Redesigning a minibinder for a molybdopterin synthase subunit

The target is the sulfur carrier subunit of molybdopterin synthase from Flavobacterium.

Target sequence: MTIQIFGNLNDVVNKPFAVTYPVSVGAFKAILLQHFPELRSMSFQIAIDRQMNEDETLLLTENNEIALLPPFSGG

Starting binder: DDDEGLTAAEIERLLSNAGSTSELKRVKRILRRRFRDNPHAREYYRDARKALNAVDRAKSPRARRRLRREAKTNLEYYLLVARFIQKRRAQ

The two are predicted to dock like this:
Amino acid sequence: MTIQIFGNLNDVVNKPFAVTYPVSVGAFKAILLQHFPELRSMSFQIAIDRQMNEDETLLLTENNEIALLPPFSGG
Amino acid sequence: DDDEGLTAAEIERLLSNAGSTSELKRVKRILRRRFRDNPHAREYYRDARKALNAVDRAKSPRARRRLRREAKTNLEYYLLVARFIQKRRAQ
Repeated sequence: MTIQIFGNLNDVVNKPFAVTYPVSVGAFKAILLQHFPELRSMSFQIAIDRQMNEDETLLLTENNEIALLPPFSGG
Repeated sequence: DDDEGLTAAEIERLLSNAGSTSELKRVKRILRRRFRDNPHAREYYRDARKALNAVDRAKSPRARRRLRREAKTNLEYYLLVARFIQKRRAQ
């Protein structure tokens, strides 16, 4: 399973990291922040299977498409 | 077939079916026109444009297909983000 990284997030999320599935979106974000602490100052968005996700309790499997989208600026 | 009257669902269908460089450029133009007041999604449009502009200079058919796929993916996320933000602002 490949996690897609967009925009300037590629400058931060720039090495592989391990995730054990299943995992909640919230736990997935915590793993990201542990590996890439710079993300803590950013408000990146997550899309799951090409849908914007705001539910941190959603359970992810290895079959999901996960995309990290840059933070919204100016807004 | 007027590009300017299309719904978001019709645009999504056009994008889903777009495969050629010219089809992707057409959808790119439609999306820019439909969502031009959405600065939060602007980088996806920019990256799609860069990929499409590079297709003619690519050295192999495989590289051209990769660039078209990259452009399509960015346009799909442009539409996703633009619709999401537009919904939130309308409320």

Every structure and binding outcome here is a computed prediction, and none has been measured in the lab.

1. The first mutant combines E43Y, E76T and L80A. In the starting binder, our reference for now, Glu43 on helix 3 rests against the target's Pro70. On helix 4, Glu76 forms a salt bridge with target Arg50, and Leu80 lies across target Arg50, Gln51 and Met52. Predicted affinity after these swaps is reduced. The mutant cannot be placed on the target with confidence, so there are no new contacts to read. Losing a charge pair and most of a hydrophobic side chain could both hurt, but the blame can't be assigned to any one swap.

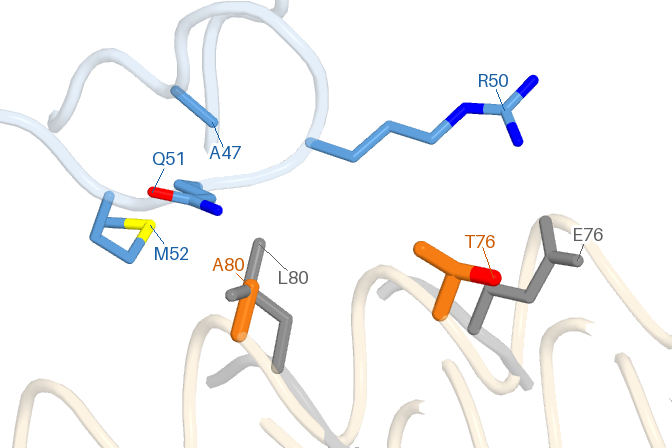
The L80A and E76T swaps beside target Ala47, Arg50, Gln51 and Met52, with old side chains in gray, new ones in orange and target residues in blue. Throughout, dashed lines are the polar contacts of just the one model drawn; a bond that most other predictions lack is treated as absent in the text.

2. I85L changes a helix 4 isoleucine that touches the target's Phe72. Applied to the reference, it yields a binder predicted to be about equivalent. Leu85 meets the same ring, and the binder's His40 picks up a contact with target Ser73. The two side chains are greasy and equal in size, so this spot seems indifferent to where the branch sits.

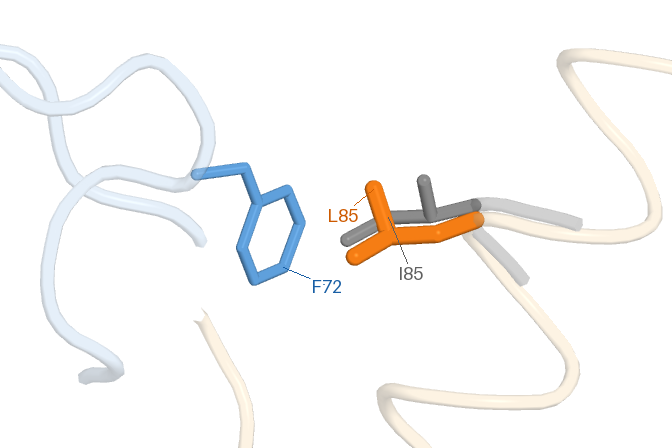
The I85L swap next to target Phe72.

3. Next come H40F, L80Q and V81I together. The binder's His40 and Val81 both touch target Phe72, while Leu80 covers the target's stretch from Arg50 to Met52. This mutant is expected to come out behind the reference. Its position on the target is uncertain. Glutamine may be too polar for the patch that leucine covered, or the two larger side chains may crowd Phe72, and this mutant can't separate those ideas.

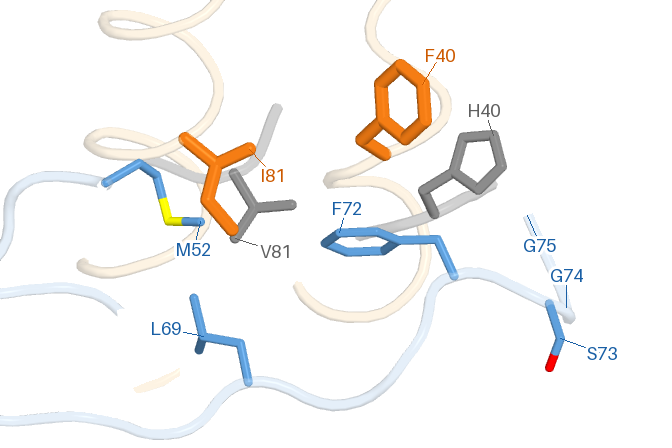
The H40F and V81I swaps near target Met52, Leu69, Phe72 and Ser73.

4. Y77R replaces a well-connected residue on helix 4. Tyr77 sits against the target's Phe6, Arg50, Ala67 and Leu69, and hydrogen bonds to Arg50 and Glu65. With arginine in place, predicted binding is weaker than for the reference. No dependable bound structure emerges. Arginine could in principle pair with Glu65, but it gives up the flat ring and brings a positive charge close to Arg50, which is probably a poor trade.

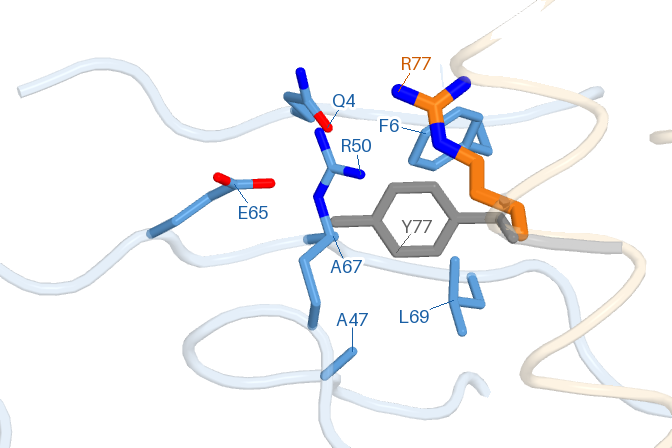
The Y77R swap, laid onto the reference's pose, among target Phe6, Arg50, Glu65, Ala67 and Leu69.

5. E43R reverses the charge of the binder residue that leans on target Pro70. Under this swap, modelled binding is worse. The mutant has no reliable placement, and a simple contact with proline doesn't explain why. Arginine's extra length or its positive charge may be unwelcome beside this target loop.

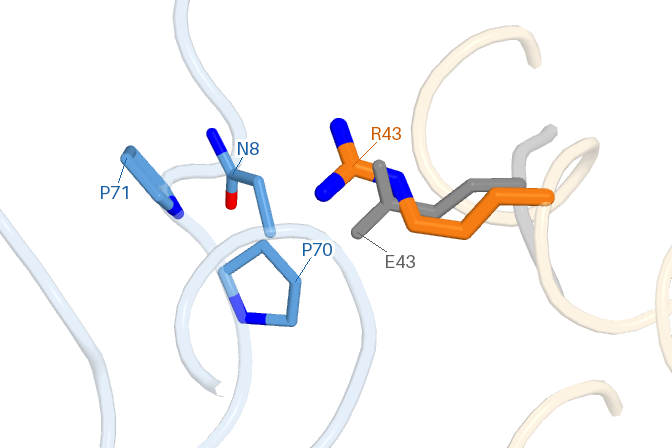
The E43R swap near target Asn8, Pro70 and Pro71.

6. Y77W returns to the binder tyrosine that lies against target Phe6, Ala67 and Leu69 and hydrogen bonds to Arg50 and Glu65. Placed in the reference, it shifts predicted binding unfavorably. Again the docking is too uncertain to describe. Tryptophan is aromatic, but it is wider and lacks the hydroxyl. Taken with the arginine result, this suggests that the site needs tyrosine's particular mix of ring shape and hydrogen bonding.

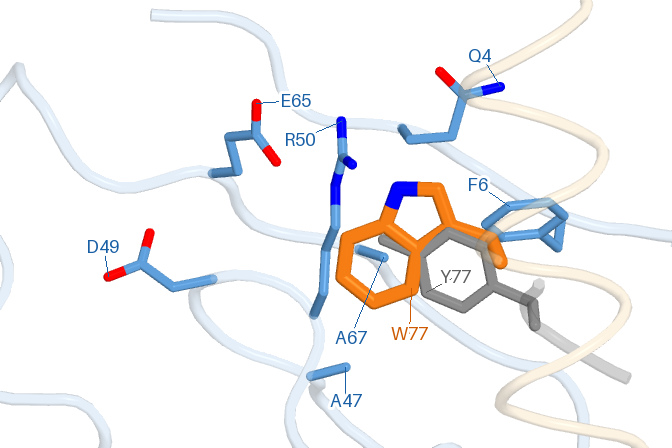
The Y77W swap among target Gln4, Phe6, Arg50, Glu65 and Ala67.

7. This mutant carries E43Q, Y44K and Y77G. The binder's Glu43 touches target Pro70, and its two tyrosines, on helices 3 and 4, both bear on target Phe6 and Leu69. Affinity after these swaps is predicted to be reduced. No trustworthy complex comes out. The likely trouble is that both rings leave the same hydrophobic patch, replaced by a charged chain and by no side chain at all. That tells us little about the milder swap at position 43.

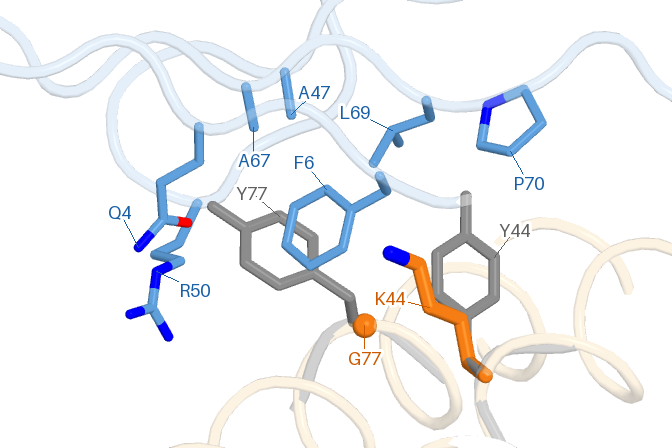
The Y77G and Y44K swaps, laid onto the reference's pose, near target Phe6, Arg50, Ala67, Leu69 and Pro70.

8. L80M alters the binder leucine that covers target Arg50, Gln51 and Met52. It yields a binder computed to be on a par with the reference. Met80 keeps those neighbors and also reaches the target's Ala47. The patch appears to accept a longer hydrophobic side chain, though methionine's flexibility may offset whatever the extra reach provides.

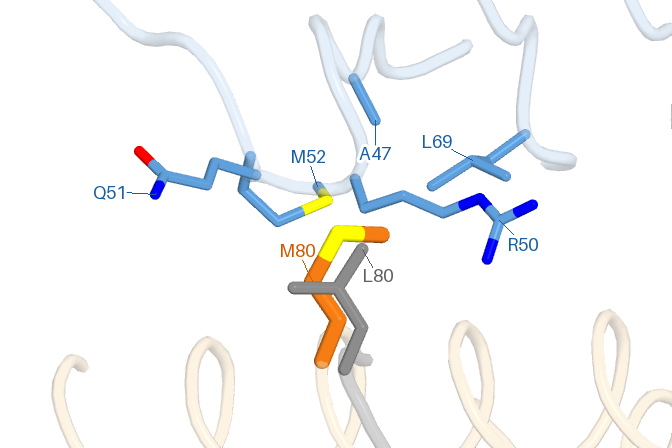
The L80M swap against target Ala47, Arg50, Gln51, Met52 and Leu69.

9. F84V changes a helix 4 ring that contacts the target's Met52 and Phe72. The prediction is that it should come out level with the reference. Val84 keeps Phe72 but lets go of Met52. Over on helix 3, His40 gains target Ser73, Glu43 gains target Gly7, and Asp47 hydrogen bonds to the Gly7 backbone. Either these additions make up for the loss or the ring contributes little, and in both cases position 84 doesn't seem to need an aromatic.

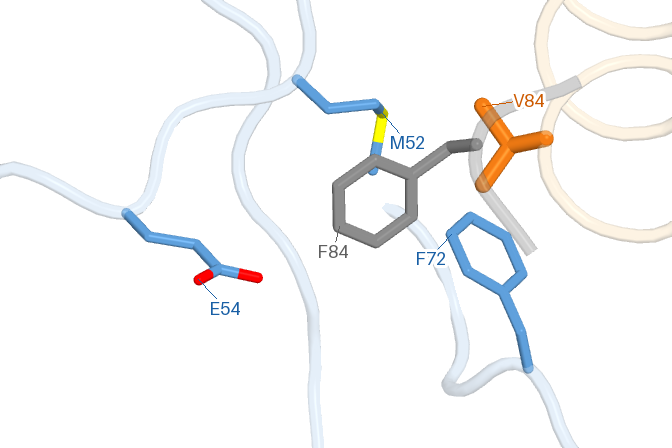
The F84V swap near target Met52, Glu54 and Phe72.

10. Here E43Q, L80F and F84E arrive together. In the reference, Glu43 touches target Pro70, Leu80 spans target Arg50 to Met52, and Phe84 meets target Met52 and Phe72. With these swaps in place, predicted binding is far stronger, and this mutant becomes the reference. Gln43 now touches Gly7 as well as Pro70, Phe80 adds target Ala47 to leucine's contacts, and Glu84 still lies against Met52 and Phe72. The binder's Tyr77 also settles against target Glu65, and its Arg88 against Phe72. A rigid ring may fill the patch under position 80 better than leucine or methionine, but none of these swaps is tested alone, so the credit belongs to the set.

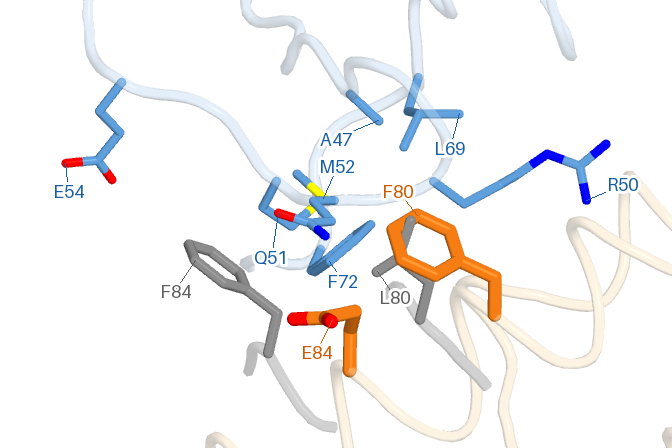
The L80F and F84E swaps against target Ala47, Arg50, Gln51, Met52 and Phe72.

11. D47E lengthens a helix 3 aspartate that only grazes the target's Gly7. Under this swap, computed binding is essentially unaffected, so the reference keeps aspartate. Glu47 finds no lasting partner, and the binder's Gln43 slips away from Gly7. These contacts at the rim of the interface apparently count for little here.

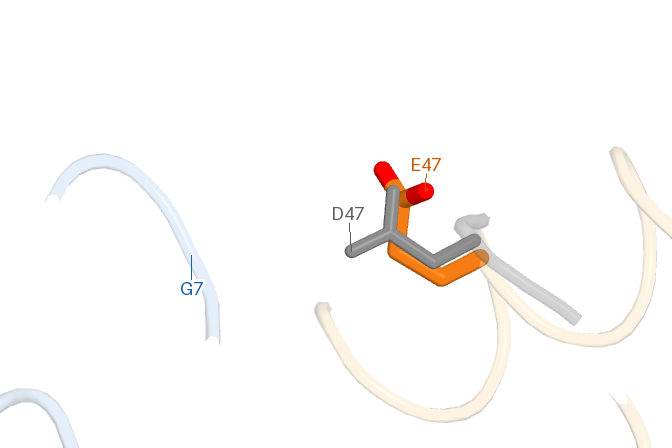
The D47E swap near target Gly7.

12. D47G and E76A come as a pair. The binder's Asp47 brushes target Gly7, while Glu76 lies against target Arg50 and forms a salt bridge with it. Placed in the reference, the pair shifts predicted binding sharply for the worse. Ala76 still touches Arg50, but the salt bridge is gone, as is the hydrogen bond from the binder's Tyr77 to that arginine. Gly47 makes no steady contact, and Gln43 trades its packing against Gly7 for a hydrogen bond to that residue's backbone. The broken network around Arg50 is a natural suspect, although a glycine within helix 3 could also loosen the binder.

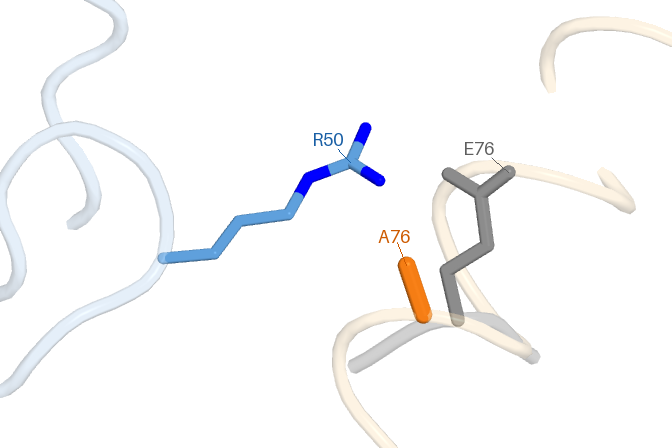
The E76A swap beside target Arg50.

13. E76Q alone swaps the binder's salt-bridging partner of target Arg50 for a neutral side chain of similar shape. Predicted affinity after this swap is reduced. Gln76 still touches Arg50 and hydrogen bonds to it, yet Tyr77 again loses its own hydrogen bond to the arginine, and Gln43 loses target Gly7. This is the cleaner evidence that the negative charge matters. Glutamate may hold Arg50 where the tyrosine can reach it.

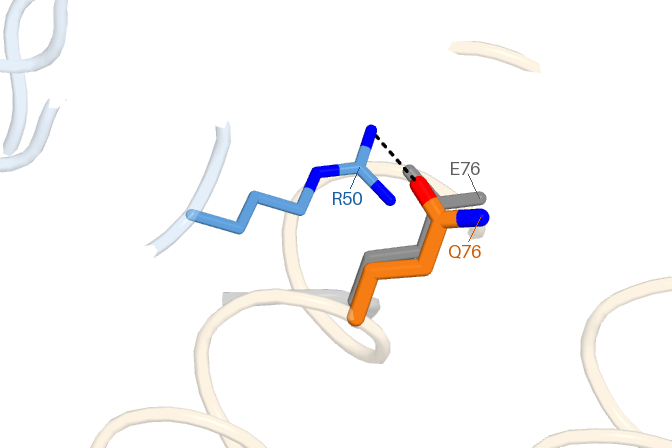
The E76Q swap beside target Arg50.

14. This mutant pairs Y44F with E70K. The binder's Tyr44 rests on target Phe6 and Leu69, and its Glu70, on helix 4, has no regular partner on the target. The pair yields a binder predicted to be tighter, which takes over as the reference. Phe44 keeps both contacts and adds the target's Pro70, the binder's Asp47 now touches Phe6, and Lys70 just skims target Gln4. Dropping the hydroxyl may let the ring sit more snugly on a nonpolar surface, though the charge reversal at position 70 could contribute too.

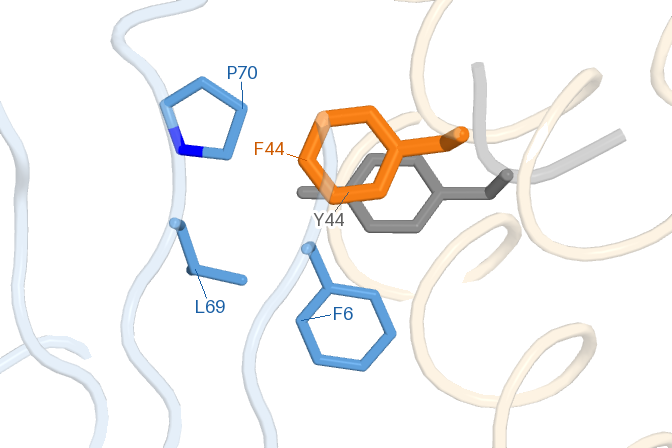
The Y44F swap against target Phe6, Leu69 and Pro70.

15. F80E replaces the binder ring that spans target Ala47, Arg50, Gln51 and Met52. This mutant is expected to come out far behind the reference. It no longer docks in a well-defined way. An acid near Arg50 might look attractive, but that arginine already has Glu76, and covering Ala47 and Met52 with a charge probably costs too much in lost contact with water. The result fits the idea that position 80 needs hydrophobic bulk.

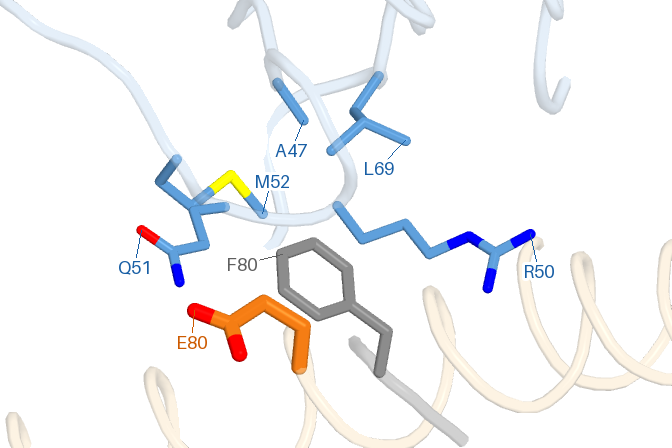
The F80E swap near target Ala47, Arg50, Gln51, Met52 and Leu69.

16. H40G removes a helix 3 side chain. In the reference, His40 touches the target's Phe72 and hydrogen bonds to the backbone of its Pro71. With glycine in place, predicted binding is stronger, and the swap is kept in the reference. Gly40 makes only glancing contact with those residues, so the contacts don't account for the gain. Perhaps the target's C-terminal tail sits more comfortably with the extra room.

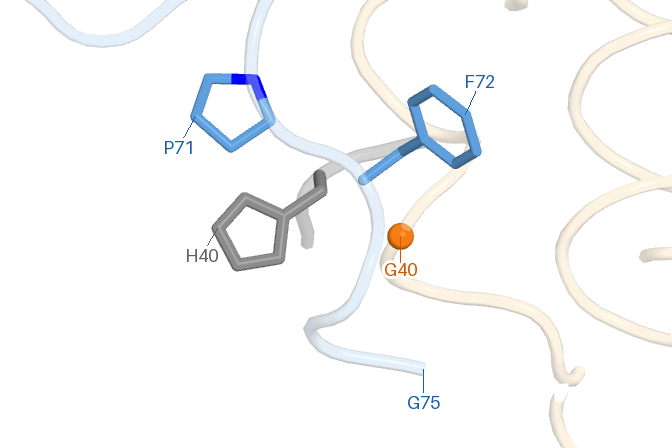
The H40G swap near target Pro71, Phe72 and Gly75.

17. A41L enlarges a helix 3 residue that has no steady contact with the target. Under this swap, modelled binding is better, and the mutant becomes the reference. Leu41 has no steady target contact either. The binder's Phe44 loses a contact with target Phe72, and Glu76 stops resting against Arg50 while keeping the salt bridge. Nothing there explains the improvement, which might come from firmer packing within the binder itself.

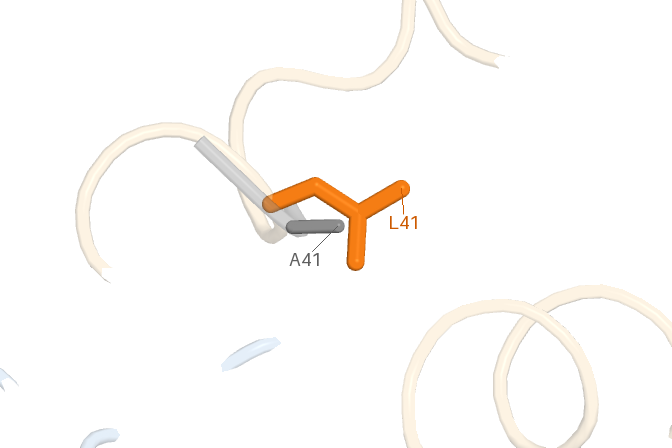
The A41L swap, with no target residue close enough to be drawn.

The best design overall is this last mutant, which carries H40G, A41L, E43Q, Y44F, E70K, L80F and F84E. It is predicted to bind far better than the starting binder, with a confidently modelled interface.

Final binder: DDDEGLTAAEIERLLSNAGSTSELKRVKRILRRRFRDNPGLRQFYRDARKALNAVDRAKSPRARRRLRRKAKTNLEYYLFVAREIQKRRAQ

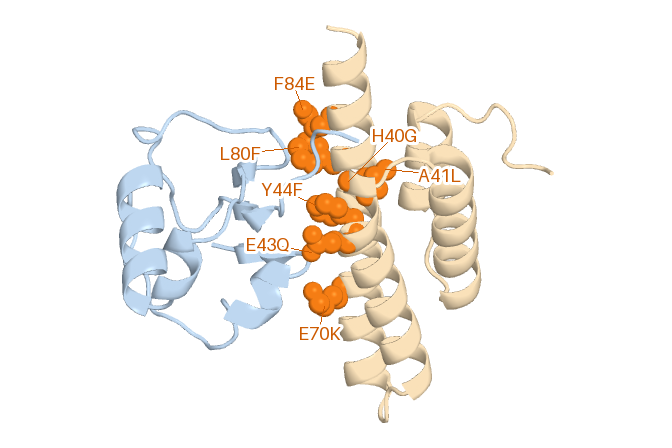
The whole final complex, with the target in pale blue, the binder in pale orange and the side chains that differ from the start as orange spheres.

So what does this target want? The predictions favor a binder anchored by Tyr77, which lies against the target's Gln4, Phe6, Arg50, Glu65 and Ala67 and hydrogen bonds to Arg50 and Glu65. Next to it, they favor a glutamate at position 76 to pair with Arg50. Position 80 suits a sizeable hydrophobic side chain over target Ala47 and Met52, and position 44 suits a ring over target Phe6, Leu69 and Pro70. The best design has phenylalanine at both, although each arrived with other swaps.

Around that core, the binder's Val81, Glu84, Ile85 and Arg88 gather on target Phe72, with Arg88 also hydrogen bonding to target Gln45. There is some latitude here, since valine at 84 and leucine at 85 each leave the starting binder's predicted affinity about the same. On helix 3, Gln43 and Asp47 hydrogen bond to the target backbone at Asn8 and Gly7 respectively, and Pro39 touches target Gly75. The predictions also prefer glycine to histidine at 40 and leucine to alanine at 41, for reasons the contacts leave open. They argue against arginine or tryptophan at 77, a neutral residue at 76, an acid at 80 and arginine at 43.